# Mutating a nanobody against a DUF2384 domain-containing protein

The target, a DUF2384 domain-containing protein from Alteromonadales: MFNDIDKNDSLENWAKALSIPTQTVMYSIGLSFELSDLRNPVNKLLVKKRLRDIYALLNSVRTWFESDKECWTWFVSKQLPAFSPSTPSEIVRRYQDRGINGLYDWIEERKTGNFQ

The starting nanobody: DVQLVESGGGLVNPGGSLRLSCAASGRTDGIQAMGWFRQAPGKEREFVVAIDRDGGTEDAVSLEGRFTISRDNAKNTVYLQINSLRPEDTAVYYCASVVLHPNGRTLISDSTFYWGQGTLVTVSS

Co-folded model of the target and the binder:
Amino acid sequence: MFNDIDKNDSLENWAKALSIPTQTVMYSIGLSFELSDLRNPVNKLLVKKRLRDIYALLNSVRTWFESDKECWTWFVSKQLPAFSPSTPSEIVRRYQDRGINGLYDWIEERKTGNFQ
Amino acid sequence: DVQLVESGGGLVNPGGSLRLSCAASGRTDGIQAMGWFRQAPGKEREFVVAIDRDGGTEDAVSLEGRFTISRDNAKNTVYLQINSLRPEDTAVYYCASVVLHPNGRTLISDSTFYWGQGTLVTVSS
């Protein structure tokens, strides 16, 4: 479980905990909204949902890392060869929900057996 | 594309209730949220309530919880239960859906809104 981020934390709390700009969090979780777009409550709802989905994904691998920031660094920087290669963030950005599902399948394969 | 069809509007007495329905058809697999907006005569369209695929909701604070949204994911249909109706609730109610596009578009917004034709709710005195 993340130490400085809670399941329902806002975009701003994520940015503070990770010490990065709010727009960078938005982009990294696979959304291309400008911050002004969040004045629309439906876009706000979408961001909250995506944050919950990414929180769950990262917590499924959190024990692989010593810190929240190392887990986040994996998410945005680690190129996964099984994905041509792509970082988890790029996979989510390119494929949205299907990307998240593909990452879960990859994670489960690693937990039950070793893969490249 | 997504098509939205609202139903359930009509004339109601103050204090009454109505349930509105909105059925989505077409390319519904990309829909991430659905919701309701309304437009009273001479006013700008305003947000009422929305629901995502997980059942998470966002409500307009000014509506004091009198509006409840629910979703039947199998039917791609959302319902708006309006209770304790007041004359100021008289408006055309529009269903909206939000689709996130694959490949993280680089537009100002990463979403596209589809709108229904609207259904009129009139609260008489």

The site centered on a helical stretch of the target, with hydrophobic Pro41, Val42, Leu45 and Leu46 alongside positively charged Lys44, Lys48, Lys49 and Arg52. The starting nanobody laid framework residues Phe37 and Phe47 against Val42, while Asp52, Asp54 and Glu58 in its CDR2 loop formed salt bridges with the positive side chains.

All structures and effects here came from computational prediction, not measurement. Each mutant was built on, and compared with, the best design so far, called the template. Mutations are always in the nanobody, and numbering runs sequentially along each chain rather than by an antibody scheme.

1. With Gln32 to Ile in CDR1 and Asp52 to Glu in CDR2, predicted binding was far weaker than for the starting design. Gln32 had only grazed the target, whereas Asp52 had packed on target Leu45 and Lys49 and paired with Arg52. Glutamate's extra length may have spoiled that fit, but the mutant had no reliable pose to inspect.

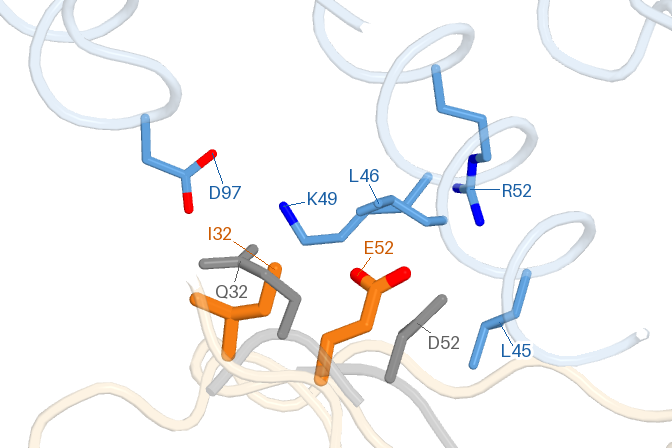
Asp52 to Glu and Gln32 to Ile near target Leu45, Leu46, Lys49, Arg52 and Asp97, with old side chains gray, new ones orange and target residues blue. Each close-up shows one of several predicted models, with close polar atoms joined by dashes; the text goes by what most predictions agree on, which may be fewer bonds.

2. Ala33 to Ile in CDR1 and Ser111 to Val in CDR3 strengthened predicted binding. Alanine had scarcely reached target Leu45 and Leu46, while isoleucine packed on both and on Val42, plausibly filling a hydrophobic gap. Position 111 made no steady contact before or after, and the nanobody's Pro102 settled onto target Tyr95. This mutant became the template.

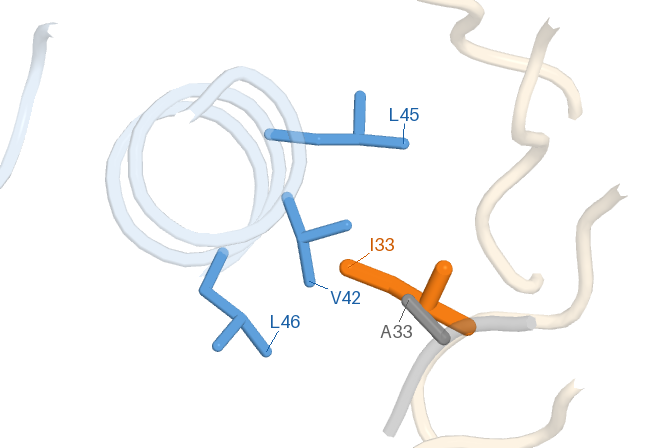
Ala33 to Ile beside target Val42, Leu45 and Leu46.

3. Modeling suggested that, with Ile108 to Ser and Ser109 to Phe in CDR3, the nanobody gained affinity. The old residues had hardly engaged the target. Ser108 now hydrogen-bonded to target Ser32, and Phe109 packed on target Leu31, Ser32, Phe33 and Gln96, giving the loop both a polar partner and a broad nonpolar one. Both mutations joined the template.

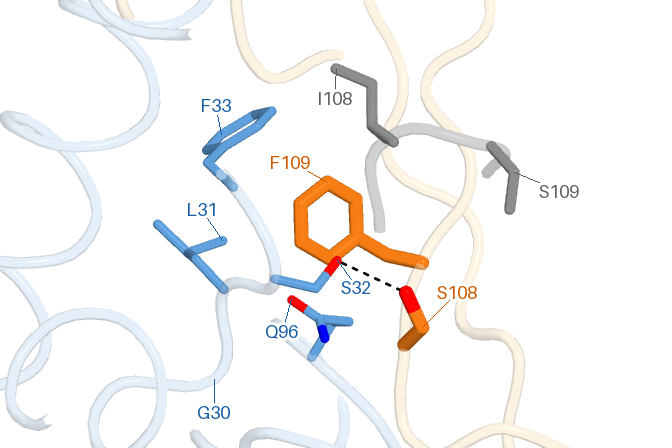
Ser109 to Phe and Ile108 to Ser near target Leu31, Ser32, Phe33 and Gln96, with the old binder laid onto the new pose.

4. With Asp54 to Glu in CDR2 and Leu107 to Thr in CDR3, the modeled complex seemed more loosely bound. Glu54 lost the salt bridges to target Lys49 and Arg52 yet stayed near the like charge of target Asp53. The smaller Thr107 only brushed the surface where leucine had packed on target Arg93 and Arg94. Either loss could have mattered.

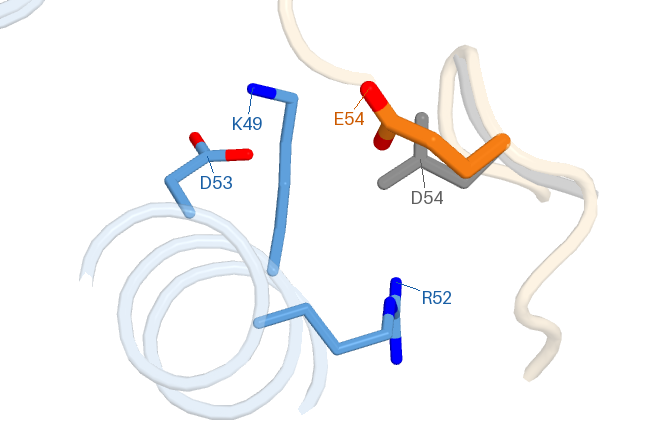
Asp54 to Glu beside target Lys49, Arg52 and Asp53.

5. With Ala50 to Asn in CDR2 and Phe109 to Trp in place, predicted binding was far weaker than for the template. No dependable pose emerged. Ala50 had lain at the edge of target Leu45, and Phe109 against the loop around target Phe33, so either larger replacement might have crowded the interface.

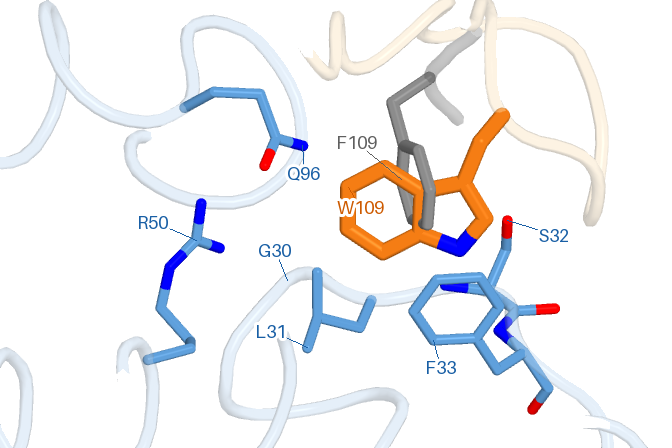
Phe109 to Trp near target Leu31, Phe33, Arg50 and Gln96, with the mutant laid onto the template's pose.

6. Arg53 to Asn in CDR2 and Phe109 to Ile weakened predicted binding. Asn53 packed on target Lys49, which arginine had only skimmed. Ile109 kept target Phe33 and Gln96 and made a backbone hydrogen bond to Ser32, but gave up Leu31. The nanobody's Leu107 also left target Arg94, so reduced CDR3 packing was one possible cause.

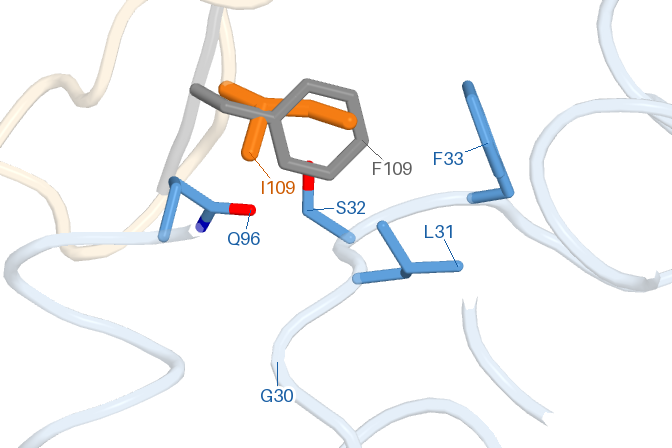
Phe109 to Ile beside target Leu31, Ser32, Phe33 and Gln96.

7. Modeling suggested that, with Leu100 to Trp and Pro102 to Asp in CDR3, the nanobody lost much of its affinity. Leu100 had rested on target Leu46, and Pro102 on target Tyr95 and Gln96. Added bulk, added charge or the loss of proline's rigidity could each have disturbed this, but without a trustworthy pose the cause stayed open.

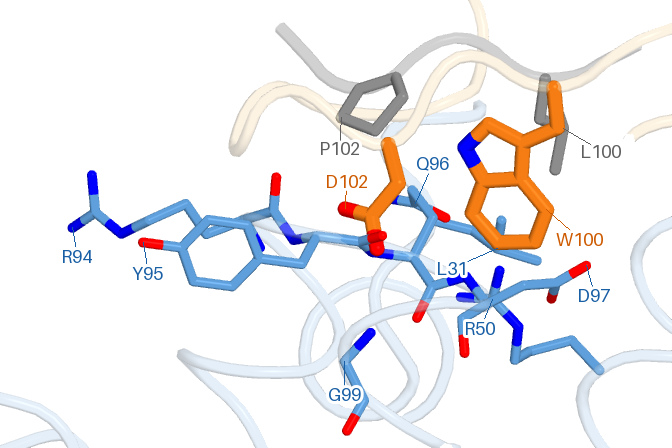
Pro102 to Asp and Leu100 to Trp near target Leu31, Tyr95, Gln96 and Asp97, with the mutant laid onto the template's pose.

8. With Ile33 to Leu and Phe109 to Ile, the modeled complex seemed about as tightly bound as before. Leu33 kept target Leu45 and Leu46 and also reached Val42. This time Ile109 held target Leu31 and Phe33 but not Gln96, while other CDR3 contacts reshuffled. Isoleucine at 109 was thus tolerable in this pairing, though the template stayed unchanged.

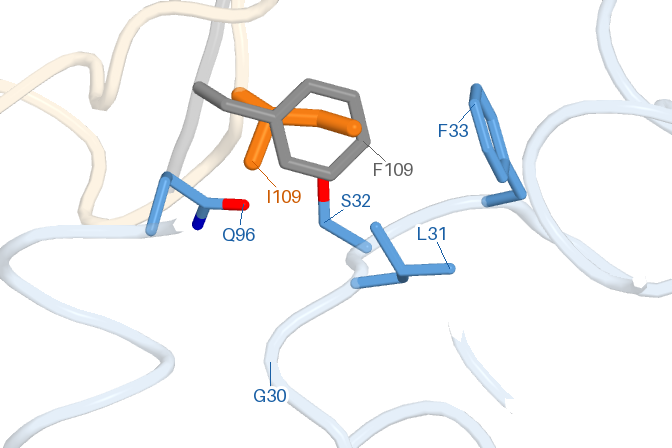
Phe109 to Ile beside target Leu31, Ser32, Phe33 and Gln96.

9. With Ile33 to Phe and Arg53 to Lys in place, predicted binding was far weaker than for the template. The new ring packed on target Val42, Leu45 and Leu46, and Lys53 lost arginine's faint touch on target Lys49. Elsewhere, the nanobody's Phe47 and Asp52 lost packing, and Asp54 its salt bridge to target Lys49. The ring may have pushed these neighbors away.

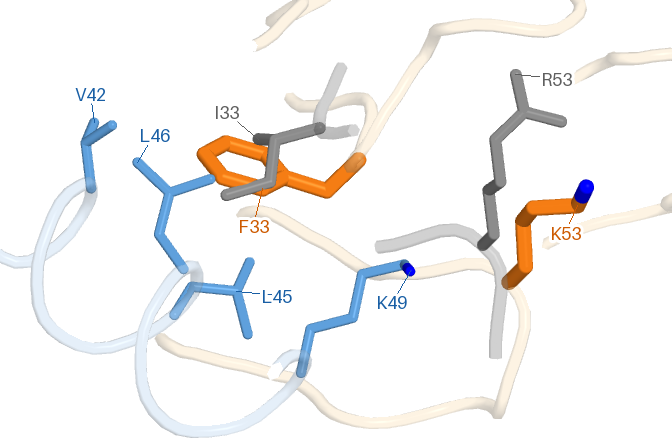
Ile33 to Phe and Arg53 to Lys near target Val42, Leu45, Leu46 and Lys49.

10. Gly56 to Asn in CDR2 and Phe109 to Trp greatly weakened predicted binding. Asn56 packed on and hydrogen-bonded to target Arg52, which glycine had barely met, and Trp109 kept phenylalanine's partners except target Ser32. These contacts did not explain so large a drop. Both Trp109 mutants fared badly, although neither tested it alone.

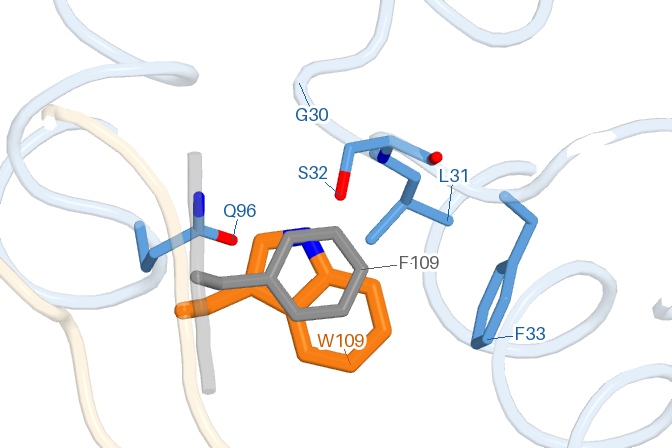
Phe109 to Trp beside target Leu31, Ser32, Phe33 and Gln96.

11. Modeling suggested that, with Thr57 to Phe in CDR2 and Gly104 to Asn in CDR3, the nanobody roughly retained its affinity. Position 57 went from marginal contact to a backbone hydrogen bond with target Lys48, which needs no aromatic ring. Asn104, like glycine, only grazed target Arg94. Both side chains seemed peripheral, and neither was adopted.

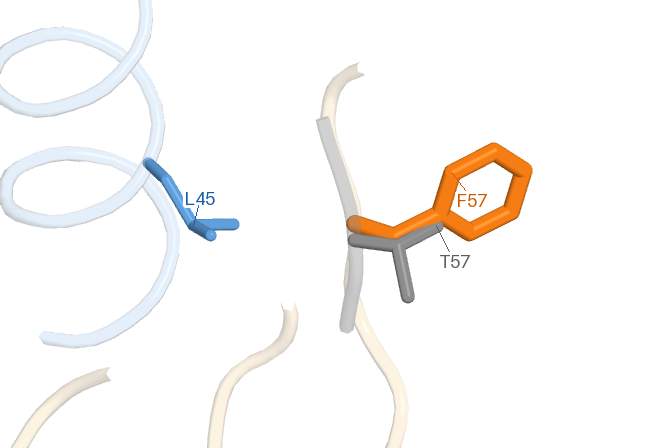
Thr57 to Phe near target Leu45.

12. With Ile33 to Phe and Phe109 to Thr, the modeled complex seemed far more loosely bound. Thr109 hydrogen-bonded to target Ser32 but lost Leu31 and Gln96. The ring at 33 kept the target's leucines and reached Lys49, yet the nanobody's Phe47 and Asp52 again lost packing, and Asp54 parted from target Arg52. The repetition suggested that phenylalanine was too bulky at 33.

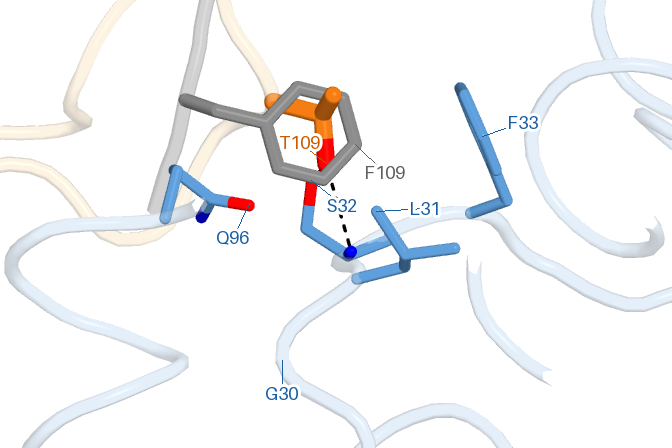
Phe109 to Thr beside target Leu31, Ser32, Phe33 and Gln96.

13. With Asp52 to Tyr and Phe109 to Ile in place, predicted binding was far weaker than for the template. The mutant could not be placed with confidence. Since Ile109 had been tolerated in mutant 8, the likelier cause was Tyr52, which was bulkier than aspartate and could not form its salt bridge to target Arg52.

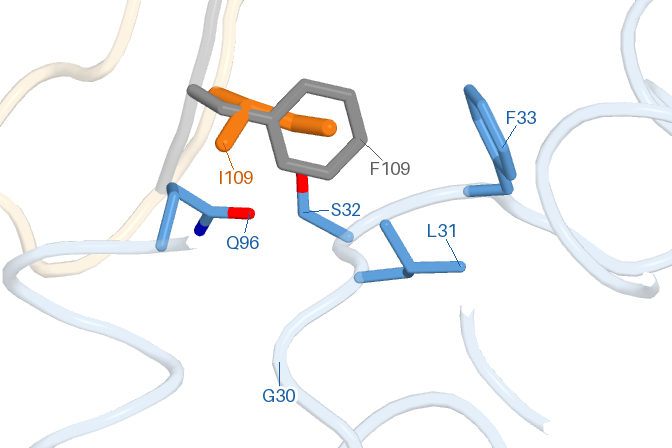
Phe109 to Ile near target Leu31, Ser32, Phe33 and Gln96.

14. Ile33 to Ala and Ser108 to Ile, both returns to starting residues, sharply weakened predicted binding. Alanine no longer packed on target Leu45 and Leu46, and Ile108 lost the hydrogen bond to target Ser32. The nanobody's Gln32, Asp54 and Glu58 also lost contacts. At least one of the reverted residues evidently mattered.

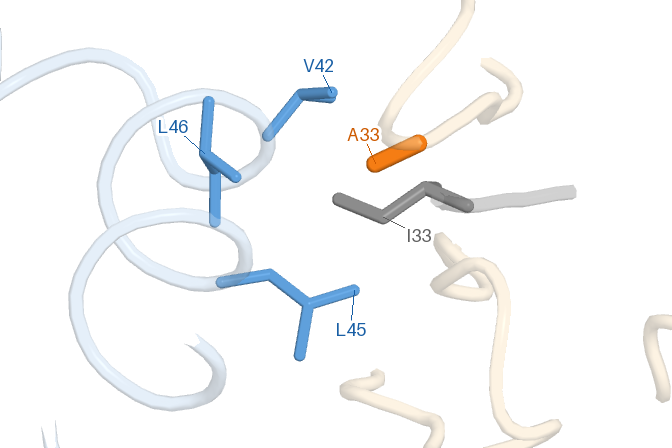
Ile33 to Ala beside target Val42, Leu45 and Leu46.

15. Modeling suggested that, with Gln32 to His and Phe113 to Tyr in CDR3, the nanobody gained affinity. His32 preserved glutamine's packing on target Leu46 and hydrogen bond to Asp97. Tyr113 stayed on target Val42 and added a hydrogen bond to Asn40, making its hydroxyl a plausible contributor. This mutant became the template.

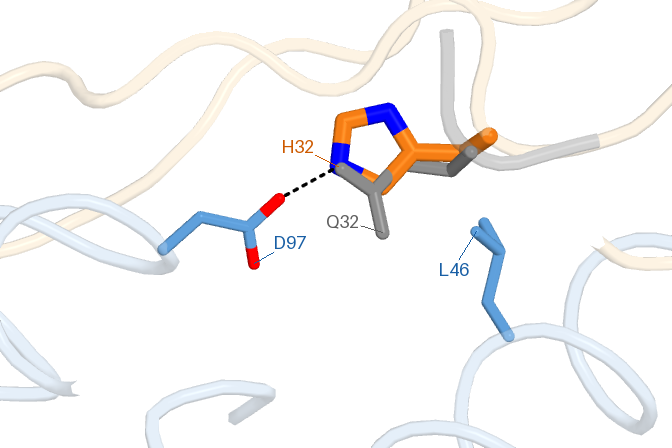
Gln32 to His beside target Leu46 and Asp97.

16. With Asp54 to Asn and Leu107 to Asn, the modeled complex seemed more loosely bound. Neutral Asn54 removed the like-charge pairing with target Asp53 but sacrificed the salt bridges to Lys49 and Arg52. Asn107 lost leucine's packing on target Arg94. As in mutant 4, the two positions' effects could not be separated.

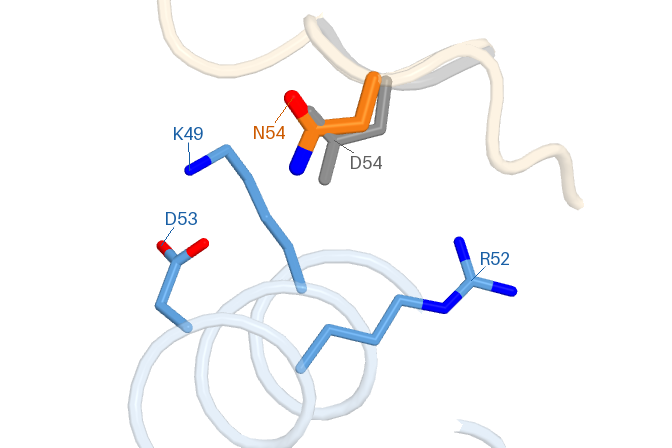
Asp54 to Asn beside target Lys49, Arg52 and Asp53.

The best design was mutant 15, carrying His32, Ile33, Ser108, Phe109, Val111 and Tyr113. It had a confidently modeled interface and was predicted to bind far better than the start.

Its sequence: DVQLVESGGGLVNPGGSLRLSCAASGRTDGIHIMGWFRQAPGKEREFVVAIDRDGGTEDAVSLEGRFTISRDNAKNTVYLQINSLRPEDTAVYYCASVVLHPNGRTLSFDVTYYWGQGTLVTVSS

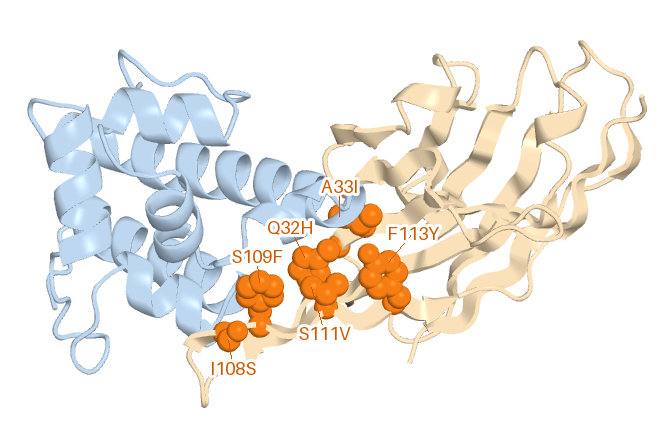
The final complex, with the target pale blue, the nanobody pale orange and side chains that differ from the start as orange spheres.

For this target, the predictions favored hydrophobic cover for Val42, Leu45 and Leu46. That meant isoleucine or leucine at nanobody position 33, supported by Phe47, Val98, Leu100 and Val111. The target's positive side chains called for the nanobody's Asp52, Asp54 and Glu58, with short aspartates apparently preferred at the first two.

In CDR3, the models favored Phe109 against target Leu31 and Phe33, with Ser108 beside it, although that serine's hydrogen bond was not evident in the final model. Pro102 and Leu107 packed along target Arg94 to Gln96. The nanobody's His32 and Tyr113 combined packing with hydrogen bonds to target Asp97 and Asn40, respectively.

Because mutations came in pairs, individual preferences remain inferences. The predictions argued against alanine or phenylalanine at 33, tryptophan or threonine at 109, replacing either CDR2 aspartate, and polar residues at 107. They did not reward a new hydrogen bond when established packing and salt bridges were lost along the way.